# Mutational analysis of a nanobody designed against the toxin HicA

Target, HicA: MTRRQKLIEKAMNNPAGIRFKELCLLAEHMGFQKRGGKGSHVVYERDGVEEILTFQDHKGMAKPYQVKQMLAVIEKYRLGERE

Starting nanobody, numbered sequentially along the chain: QVQLVETGGGLVQPGGSLRLSCTASGFRLFLRATRWVRQAPGKGLEWLSGISSILGRTTYADSVKGRFTISRDNAKNTLYLQMNSLQPDDTAVYFCAAEKLSRRPIPNAAPEFGYWGQGTQVTVSS

Backbone model:
Amino acid sequence: MTRRQKLIEKAMNNPAGIRFKELCLLAEHMGFQKRGGKGSHVVYERDGVEEILTFQDHKGMAKPYQVKQMLAVIEKYRLGERE
Amino acid sequence: QVQLVETGGGLVQPGGSLRLSCTASGFRLFLRATRWVRQAPGKGLEWLSGISSILGRTTYADSVKGRFTISRDNAKNTLYLQMNSLQPDDTAVYFCAAEKLSRRPIPNAAPEFGYWGQGTQVTVSS
């Protein structure tokens, strides 16, 4: 199992236990690029994906609902086994 | 080199229970939609239950809802079907199947189940 697949599995098992930097790394593994940010917020986009993802750094942790949004996008576009 | 192997079939009396297992190799189950299907003697395939990939959303055919439970153990890379209150008309070969991913998947499109196990026989008889 690849490192990106292990991170997906970690996020599935405990969305509340995902660090902000881990969520950003997951998006980057899925081919998203950082397009900006303000304060504790960052914005990620990817060609071929309609959703624009915004993540908040809450004392080093990701918001669980934003982790779940990332997971839903991974499922919708079948990004988990893609390069 | 994707492989699915069903186990846990056998002979059971009416009203009994069985738990079927489907172990995957060559891929991670949580990355693909999976389902259980059965084929009774002389009959076509009947879809029973499915579980989505990442979000793990479950669905059931009306004929088994309340009696059968699909579940997944990601650590063991194994799909389960718990079957309760079995009756003679549940006699069938039970298959697990997994989504075969295309090079260009359509978002939210229905899964195409291109990978199948060999099946396991369940016989419900006195």

All structures and outcomes below were computed, not measured in an assay.

## 1. Phe30→Leu + Leu55→Ile

In the starting nanobody, the first incumbent, Phe30 of CDR1 lay against HicA Met1, Ile8, Glu9 and Met12, and Leu55 of CDR2 against HicA Leu71, Ala72 and Glu75. The mutations were predicted to destabilize the complex. The nanobody shifted, leaving Leu30 on target Gln5 and Ile8 and Ile55 almost detached, which suggested that shape mattered alongside hydrophobicity.

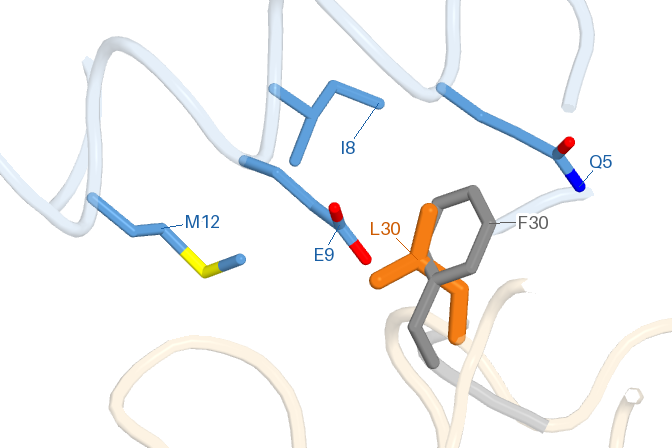
Phe30→Leu (old side chain gray, new orange) with HicA Gln5, Ile8, Glu9 and Met12 (blue), the old binder overlaid on the new pose. Each close-up shows one of several predicted models, with close polar atoms joined by dashes; only those that persist from model to model count as bonds in the text.

## 2. Phe30→Tyr + Leu55→His

The same two packing residues became more polar aromatics. This variant came out behind in the prediction. Tyr30 lost target Met1, while His55 hydrogen-bonded to target Glu75 but left Leu71 and Ala72. The added bond apparently did not repay the lost packing.

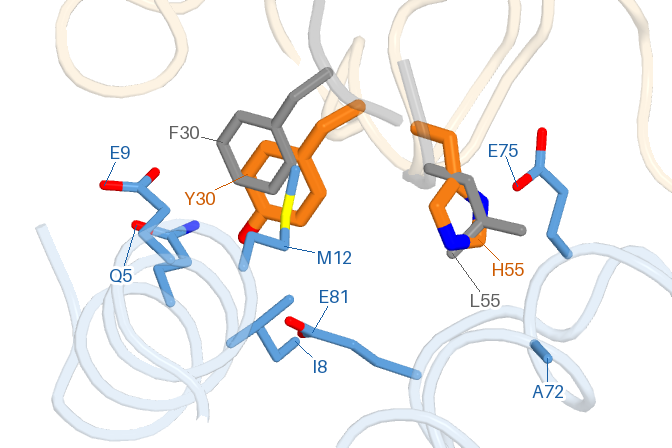
Phe30→Tyr + Leu55→His near HicA Ile8, Met12, Ala72 and Glu75.

## 3. Ala33→Asp

Ala33 of CDR1 had no persistent contact with HicA. Predicted affinity was essentially unchanged, and the incumbent stayed. Asp33 formed a salt bridge with target Arg78, perhaps offset by the loss of nanobody Ala109's backbone hydrogen bond to that arginine.

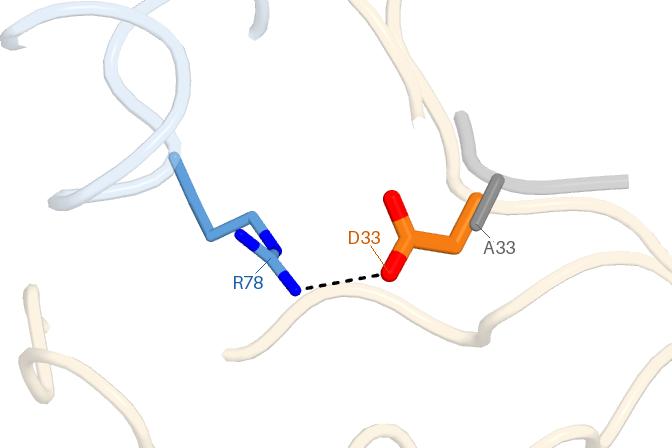
Ala33→Asp beside HicA Arg78.

## 4. Ile54→Pro + Glu99→Leu

Ile54 of CDR2 sat among target Met12, Leu71, Ile74 and Glu75, while Glu99 of CDR3 paired with target Arg78. The calculation disfavored the variant. Proline kept the packing but, having no amide hydrogen, lost a backbone bond to Glu75, and leucine gave up the salt bridge. Either loss could have been responsible.

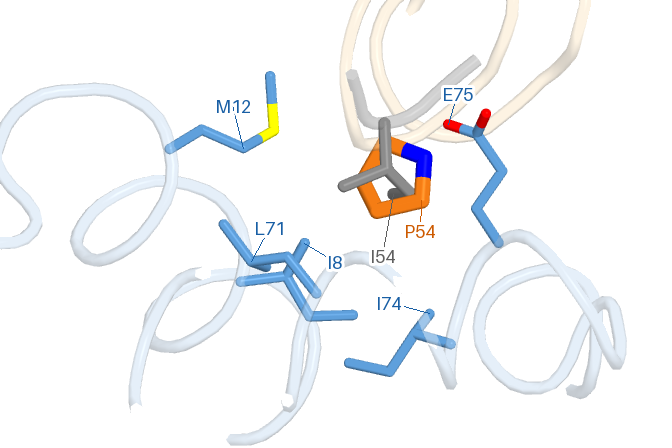
Ile54→Pro among HicA Met12, Leu71, Ile74 and Glu75.

## 5. Leu55→Tyr

Leu55, which rested on the target helix at Leu71, Ala72 and Glu75, was mutated alone. Predicted affinity fell sharply. No reliable binding geometry emerged, so a poor fit of the larger ring remained a conjecture.

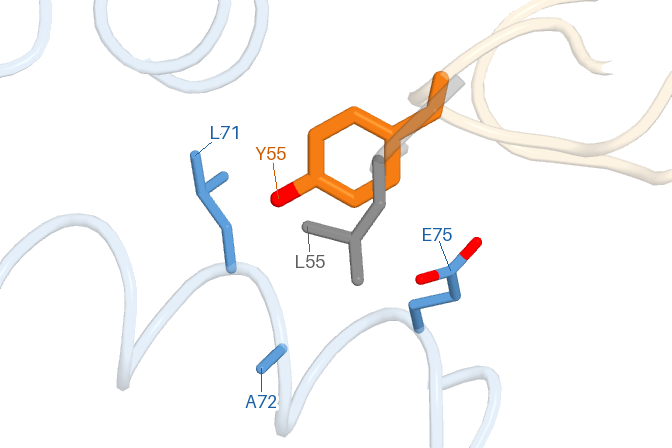
Leu55→Tyr with HicA Leu71, Ala72 and Glu75.

## 6. Ile54→Tyr + Glu99→Trp

Large aromatics replaced the isoleucine on HicA's hydrophobic patch and the glutamate paired with its Arg78. By the model, binding became far less likely. The complex could not be placed with confidence; crowding and loss of charge were both plausible causes.

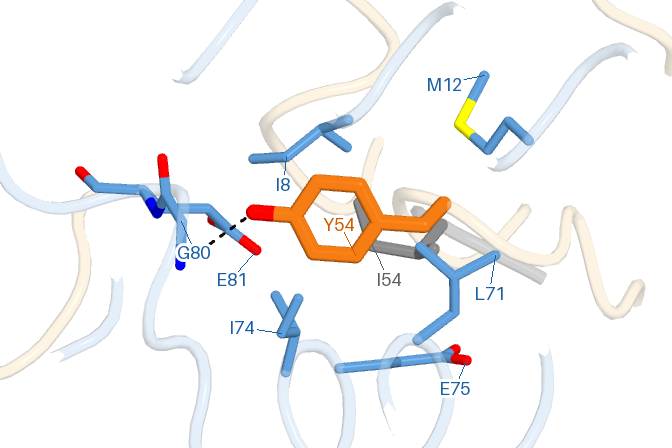
Ile54→Tyr near HicA Ile8, Met12, Leu71 and Ile74.

## 7. Phe30→Val + Ile54→His + Leu55→Tyr + Gly56→Arg

Three residues that covered HicA's helices changed together with Gly56, which grazed target Glu75. The variant was strongly disfavored by the calculation. Its contacts were unresolved, although Leu55→Tyr alone had been enough for a similar result.

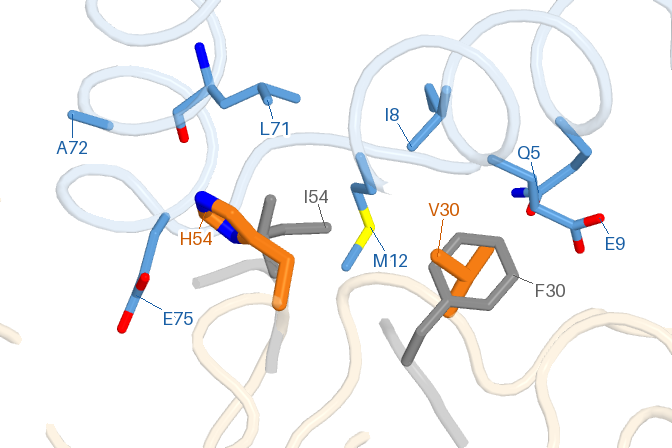
Ile54→His and Phe30→Val with HicA Ile8, Met12, Leu71 and Glu75.

## 8. Ser52→Asn

Ser52 of CDR2 made only glancing contact with target Glu75. The mutation was predicted to destabilize the complex severely. No dependable structure resulted, and so light a contact did not explain the effect, though the position may have room only for a small residue.

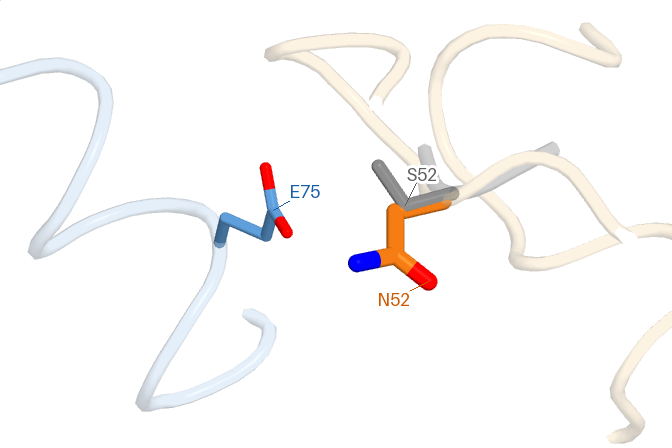
Ser52→Asn beside HicA Glu75.

## 9. Phe30→Thr + Arg32→His

Phe30 covered HicA's first helix, and Arg32 formed a salt bridge with target Glu81. Predicted affinity decreased. Thr30 hydrogen-bonded to target Glu9 and still touched Met12, but His32 scarcely reached Glu81. Reduced packing and the broken ion pair may both have contributed.

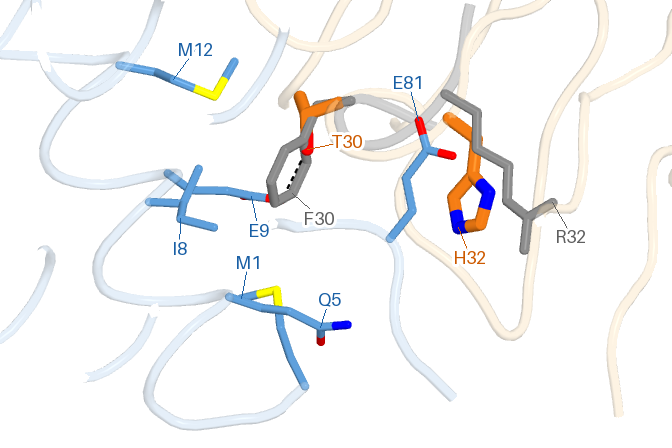
Phe30→Thr + Arg32→His with HicA Ile8, Glu9, Met12 and Glu81.

## 10. Asn108→Gly + Ala110→Gly

In CDR3, Asn108 leaned on target Lys76 and bonded to its backbone, while Ala110 skimmed target Arg78. The variant drew about level in the prediction and was not retained. Gly108 lost contact with HicA, implying that the Asn108 interactions were dispensable.

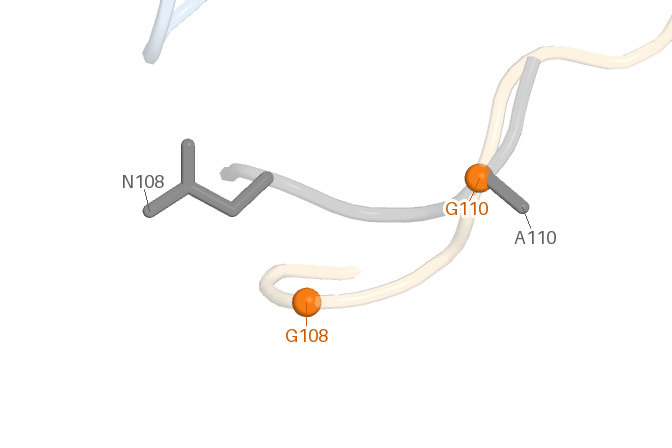
Asn108→Gly + Ala110→Gly, with the old binder superimposed on the new pose.

## 11. Leu31→Ile

Leu31 of CDR1 lay between target Gln5, Gly80 and Glu81. Its isomer made binding less likely, by the model. Ile31 only brushed Gln5 and Gly80, probably because branching nearer the backbone filled this space less well.

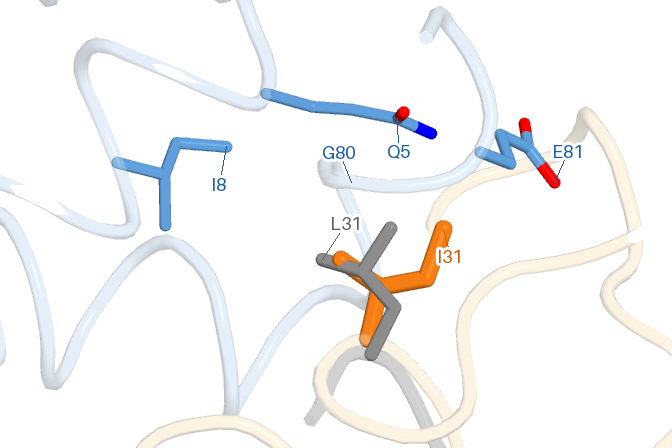
Leu31→Ile among HicA Gln5, Ile8, Gly80 and Glu81.

## 12. Ser53→Gly + Leu101→Ser + Pro105→Arg + Asn108→Pro

Ser53 hydrogen-bonded to target Glu75, and the three CDR3 residues between them touched target Lys76, Arg78 and Glu81. The prediction placed this variant behind the incumbent. Gly53 held Glu75 through its backbone, but all three new CDR3 residues disengaged and nanobody Arg32 lost its salt bridge, suggesting a looser hold on HicA's C-terminal loop.

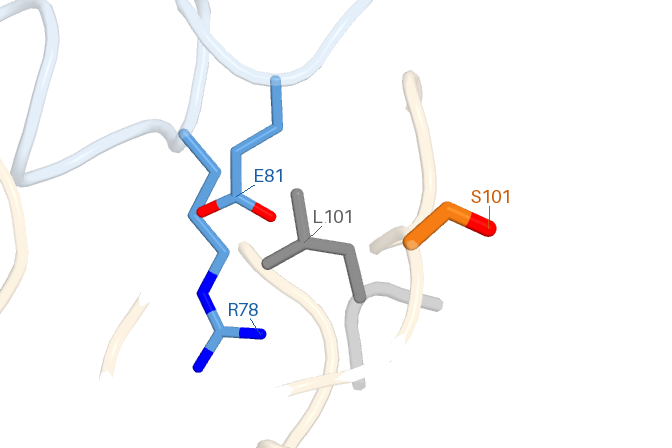
Leu101→Ser with HicA Arg78 and Glu81.

## 13. Ala33→Asp + Gly56→Ala + Lys100→Arg + Ala109→Pro

Ala109 bonded through its backbone to target Arg78, Gly56 grazed target Glu75, and the other two had no lasting contact. The combination was predicted to stabilize the complex and became the incumbent. Asp33 paired with Arg78, Pro109 packed against it, and nanobody Arg103 gained a backbone bond to target Arg82. Because Ala33→Asp alone had been neutral, the gain presumably required at least one of its companions.

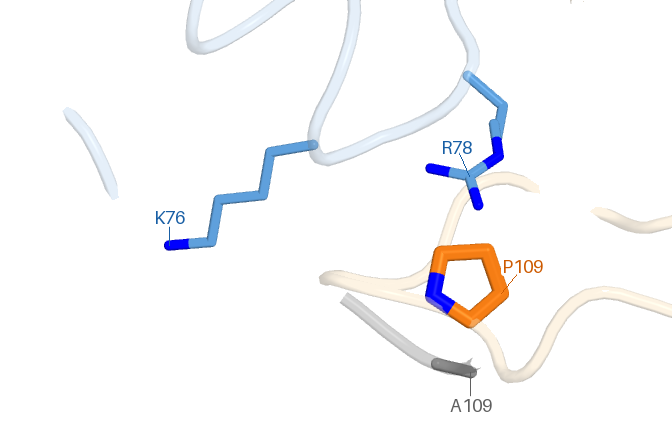
Ala109→Pro with HicA Lys76 and Arg78.

## 14. Ile54→Trp

Ile54 still occupied the patch formed by target Met12, Leu71 and Ile74. Tryptophan came out far behind in the prediction. No trustworthy arrangement was found, as with the variants carrying tyrosine or histidine here, consistent with a site too tight for aromatic rings.

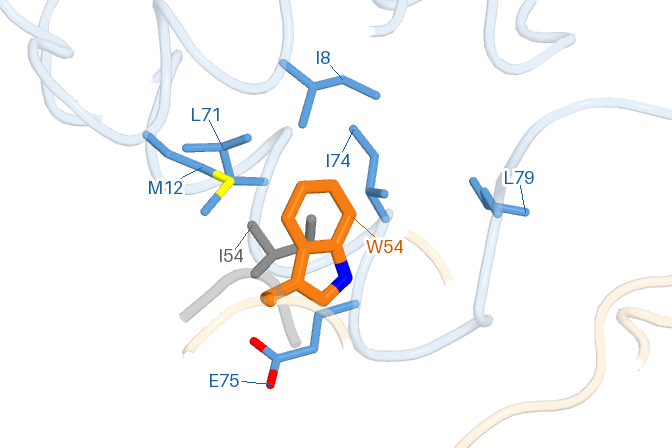
Ile54→Trp among HicA Met12, Leu71, Ile74 and Leu79.

## 15. Pro105→Ile + Phe113→Tyr

In the incumbent, Pro105 touched target Tyr77, whereas Phe113 made no stable contact. Predicted affinity increased, and both mutations were carried forward. Ile105 reached target Arg46, Tyr77 and Leu79 while Tyr113 stayed off the interface. Broader nonpolar packing by Ile105 was the likelier cause, though it was not tested alone.

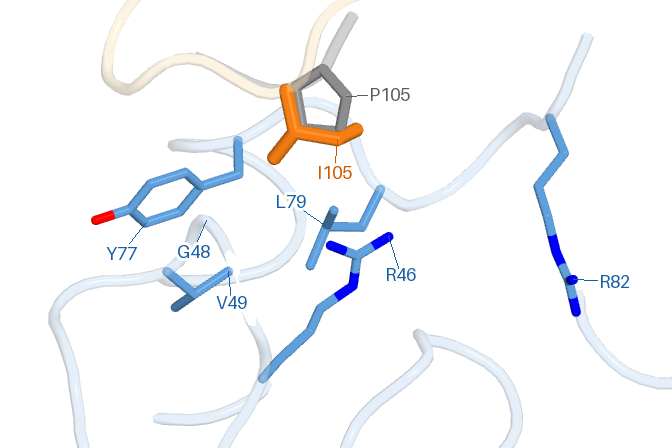
Pro105→Ile with HicA Arg46, Tyr77, Leu79 and Arg82.

## 16. Glu99→Val + Ile106→Val

Glu99 lay against target Arg78 in a salt bridge, and Ile106 lightly touched target Lys76 and Tyr77. The pair was disfavored by the calculation. Val106 behaved much like isoleucine, but Val99 could not complement the arginine's charge, which pointed to the missing salt bridge.

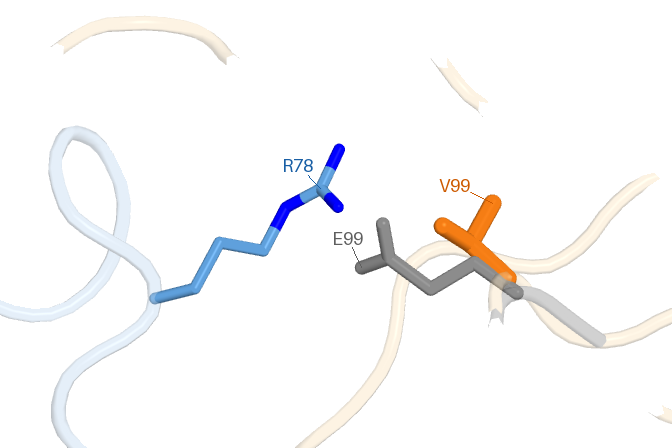
Glu99→Val beside HicA Arg78.

## 17. Ser102→Arg

Ser102 of CDR3 had no consistent partner on HicA. The calculation favored arginine, and this variant became the incumbent. Arg102 formed a backbone-to-backbone hydrogen bond with target Glu83, and nanobody Leu101 and Arg103 gained contacts at the same terminus. The benefit may have come from loop conformation, since no new salt bridge appeared.

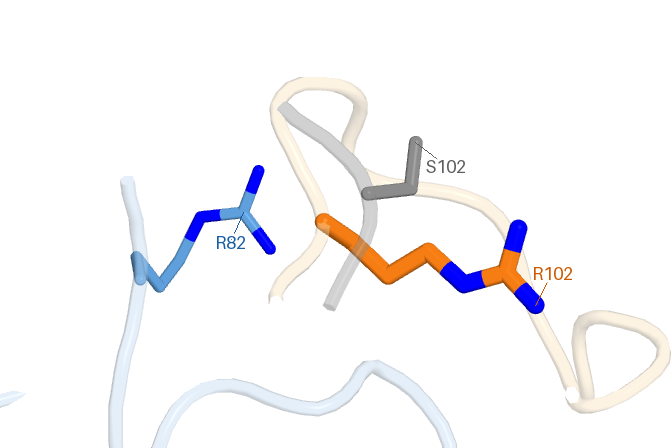
Ser102→Arg near HicA Arg82.

## 18. Asp33→Trp + Pro107→Gln

Asp33 was paired with target Arg78, and Pro107 rested on target Lys76 and Tyr77. Predicted affinity dropped steeply. Neither new residue held contact with HicA. As alanine had been tolerated at position 33, tryptophan's bulk or the loss of proline probably mattered beyond the salt bridge itself.

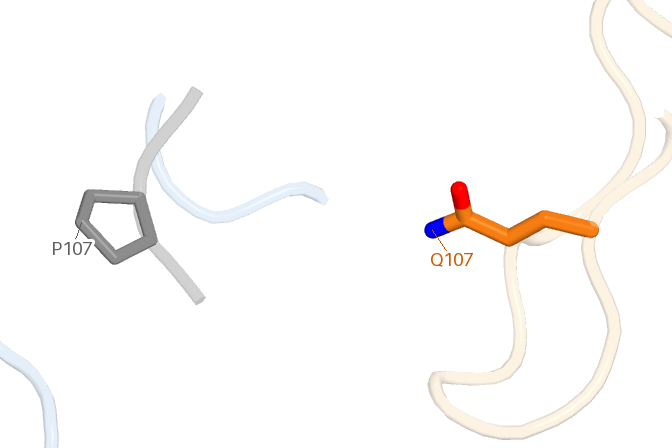
Pro107→Gln, with the old binder overlaid on the new pose.

## 19. Leu101→Ser + Arg102→Ser + Arg104→Lys + Ile105→Arg

Leu101 and Arg102 engaged HicA's tail, Glu81 to Glu83; Ile105 touched target Arg46, Tyr77, Leu79 and Arg82; Arg104 had no regular partner. The mutations were predicted to destabilize the complex greatly. The nanobody moved and these contacts largely vanished, plausibly because polar residues replaced two hydrophobic anchors and put positive charge near target arginines.

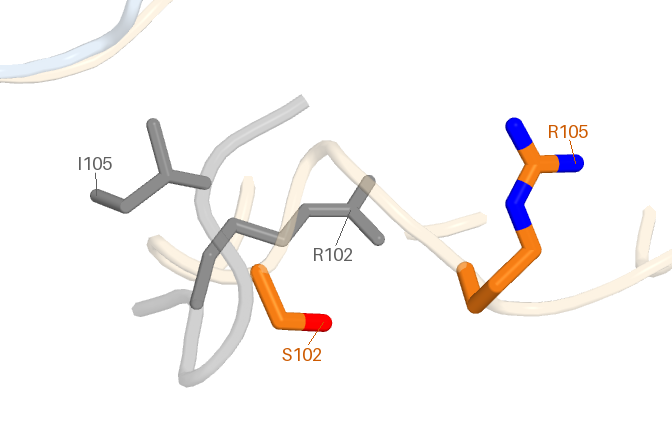
Ile105→Arg and Arg102→Ser, with the old binder superimposed on the new pose.

## The resulting design and the preferences of HicA

The best design was variant 17, carrying Ala33→Asp + Gly56→Ala + Lys100→Arg + Ser102→Arg + Pro105→Ile + Ala109→Pro + Phe113→Tyr. It came out far ahead of the starting nanobody in the prediction, with a confidently modelled interface.

Final sequence: QVQLVETGGGLVQPGGSLRLSCTASGFRLFLRDTRWVRQAPGKGLEWLSGISSILARTTYADSVKGRFTISRDNAKNTLYLQMNSLQPDDTAVYFCAAERLRRRIIPNPAPEYGYWGQGTQVTVSS

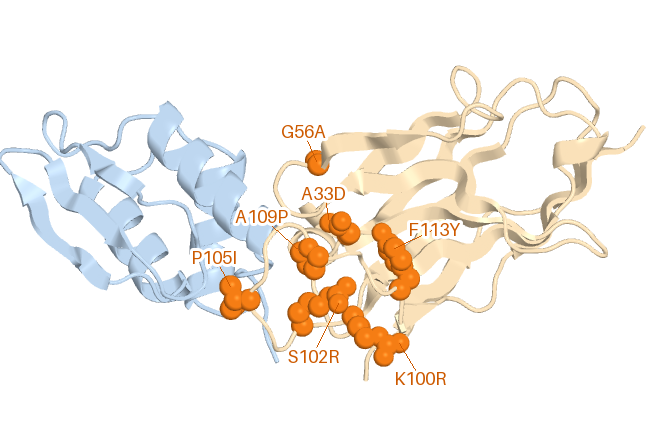
The final complex, with HicA pale blue, the nanobody pale orange and the mutated side chains as orange spheres.

Against HicA's helices, the predictions favored closely fitting hydrophobic residues on the nanobody: Phe30, Leu31, Ile54 and Leu55, with a small serine at 52 beside target Glu75. Along the target's C-terminal stretch they favored complementary charge, with nanobody Glu99 and Asp33 facing Arg78 and nanobody Arg32 facing Glu81. The favored CDR3 added nonpolar packing through Leu101, Ile105, Pro107 and Pro109, and reached the target's terminus with Arg102. Single mutations supported the preferences at positions 31, 52, 54, 55 and 102; the rest were inferred from combinations.

The predictions argued against aromatic rings at nanobody positions 54 and 55, asparagine at 52 and isoleucine at 31. With less certainty, they also disfavored replacing Phe30 or Pro107, removing the acid at 99, and placing polar or charged side chains at 101 and 105.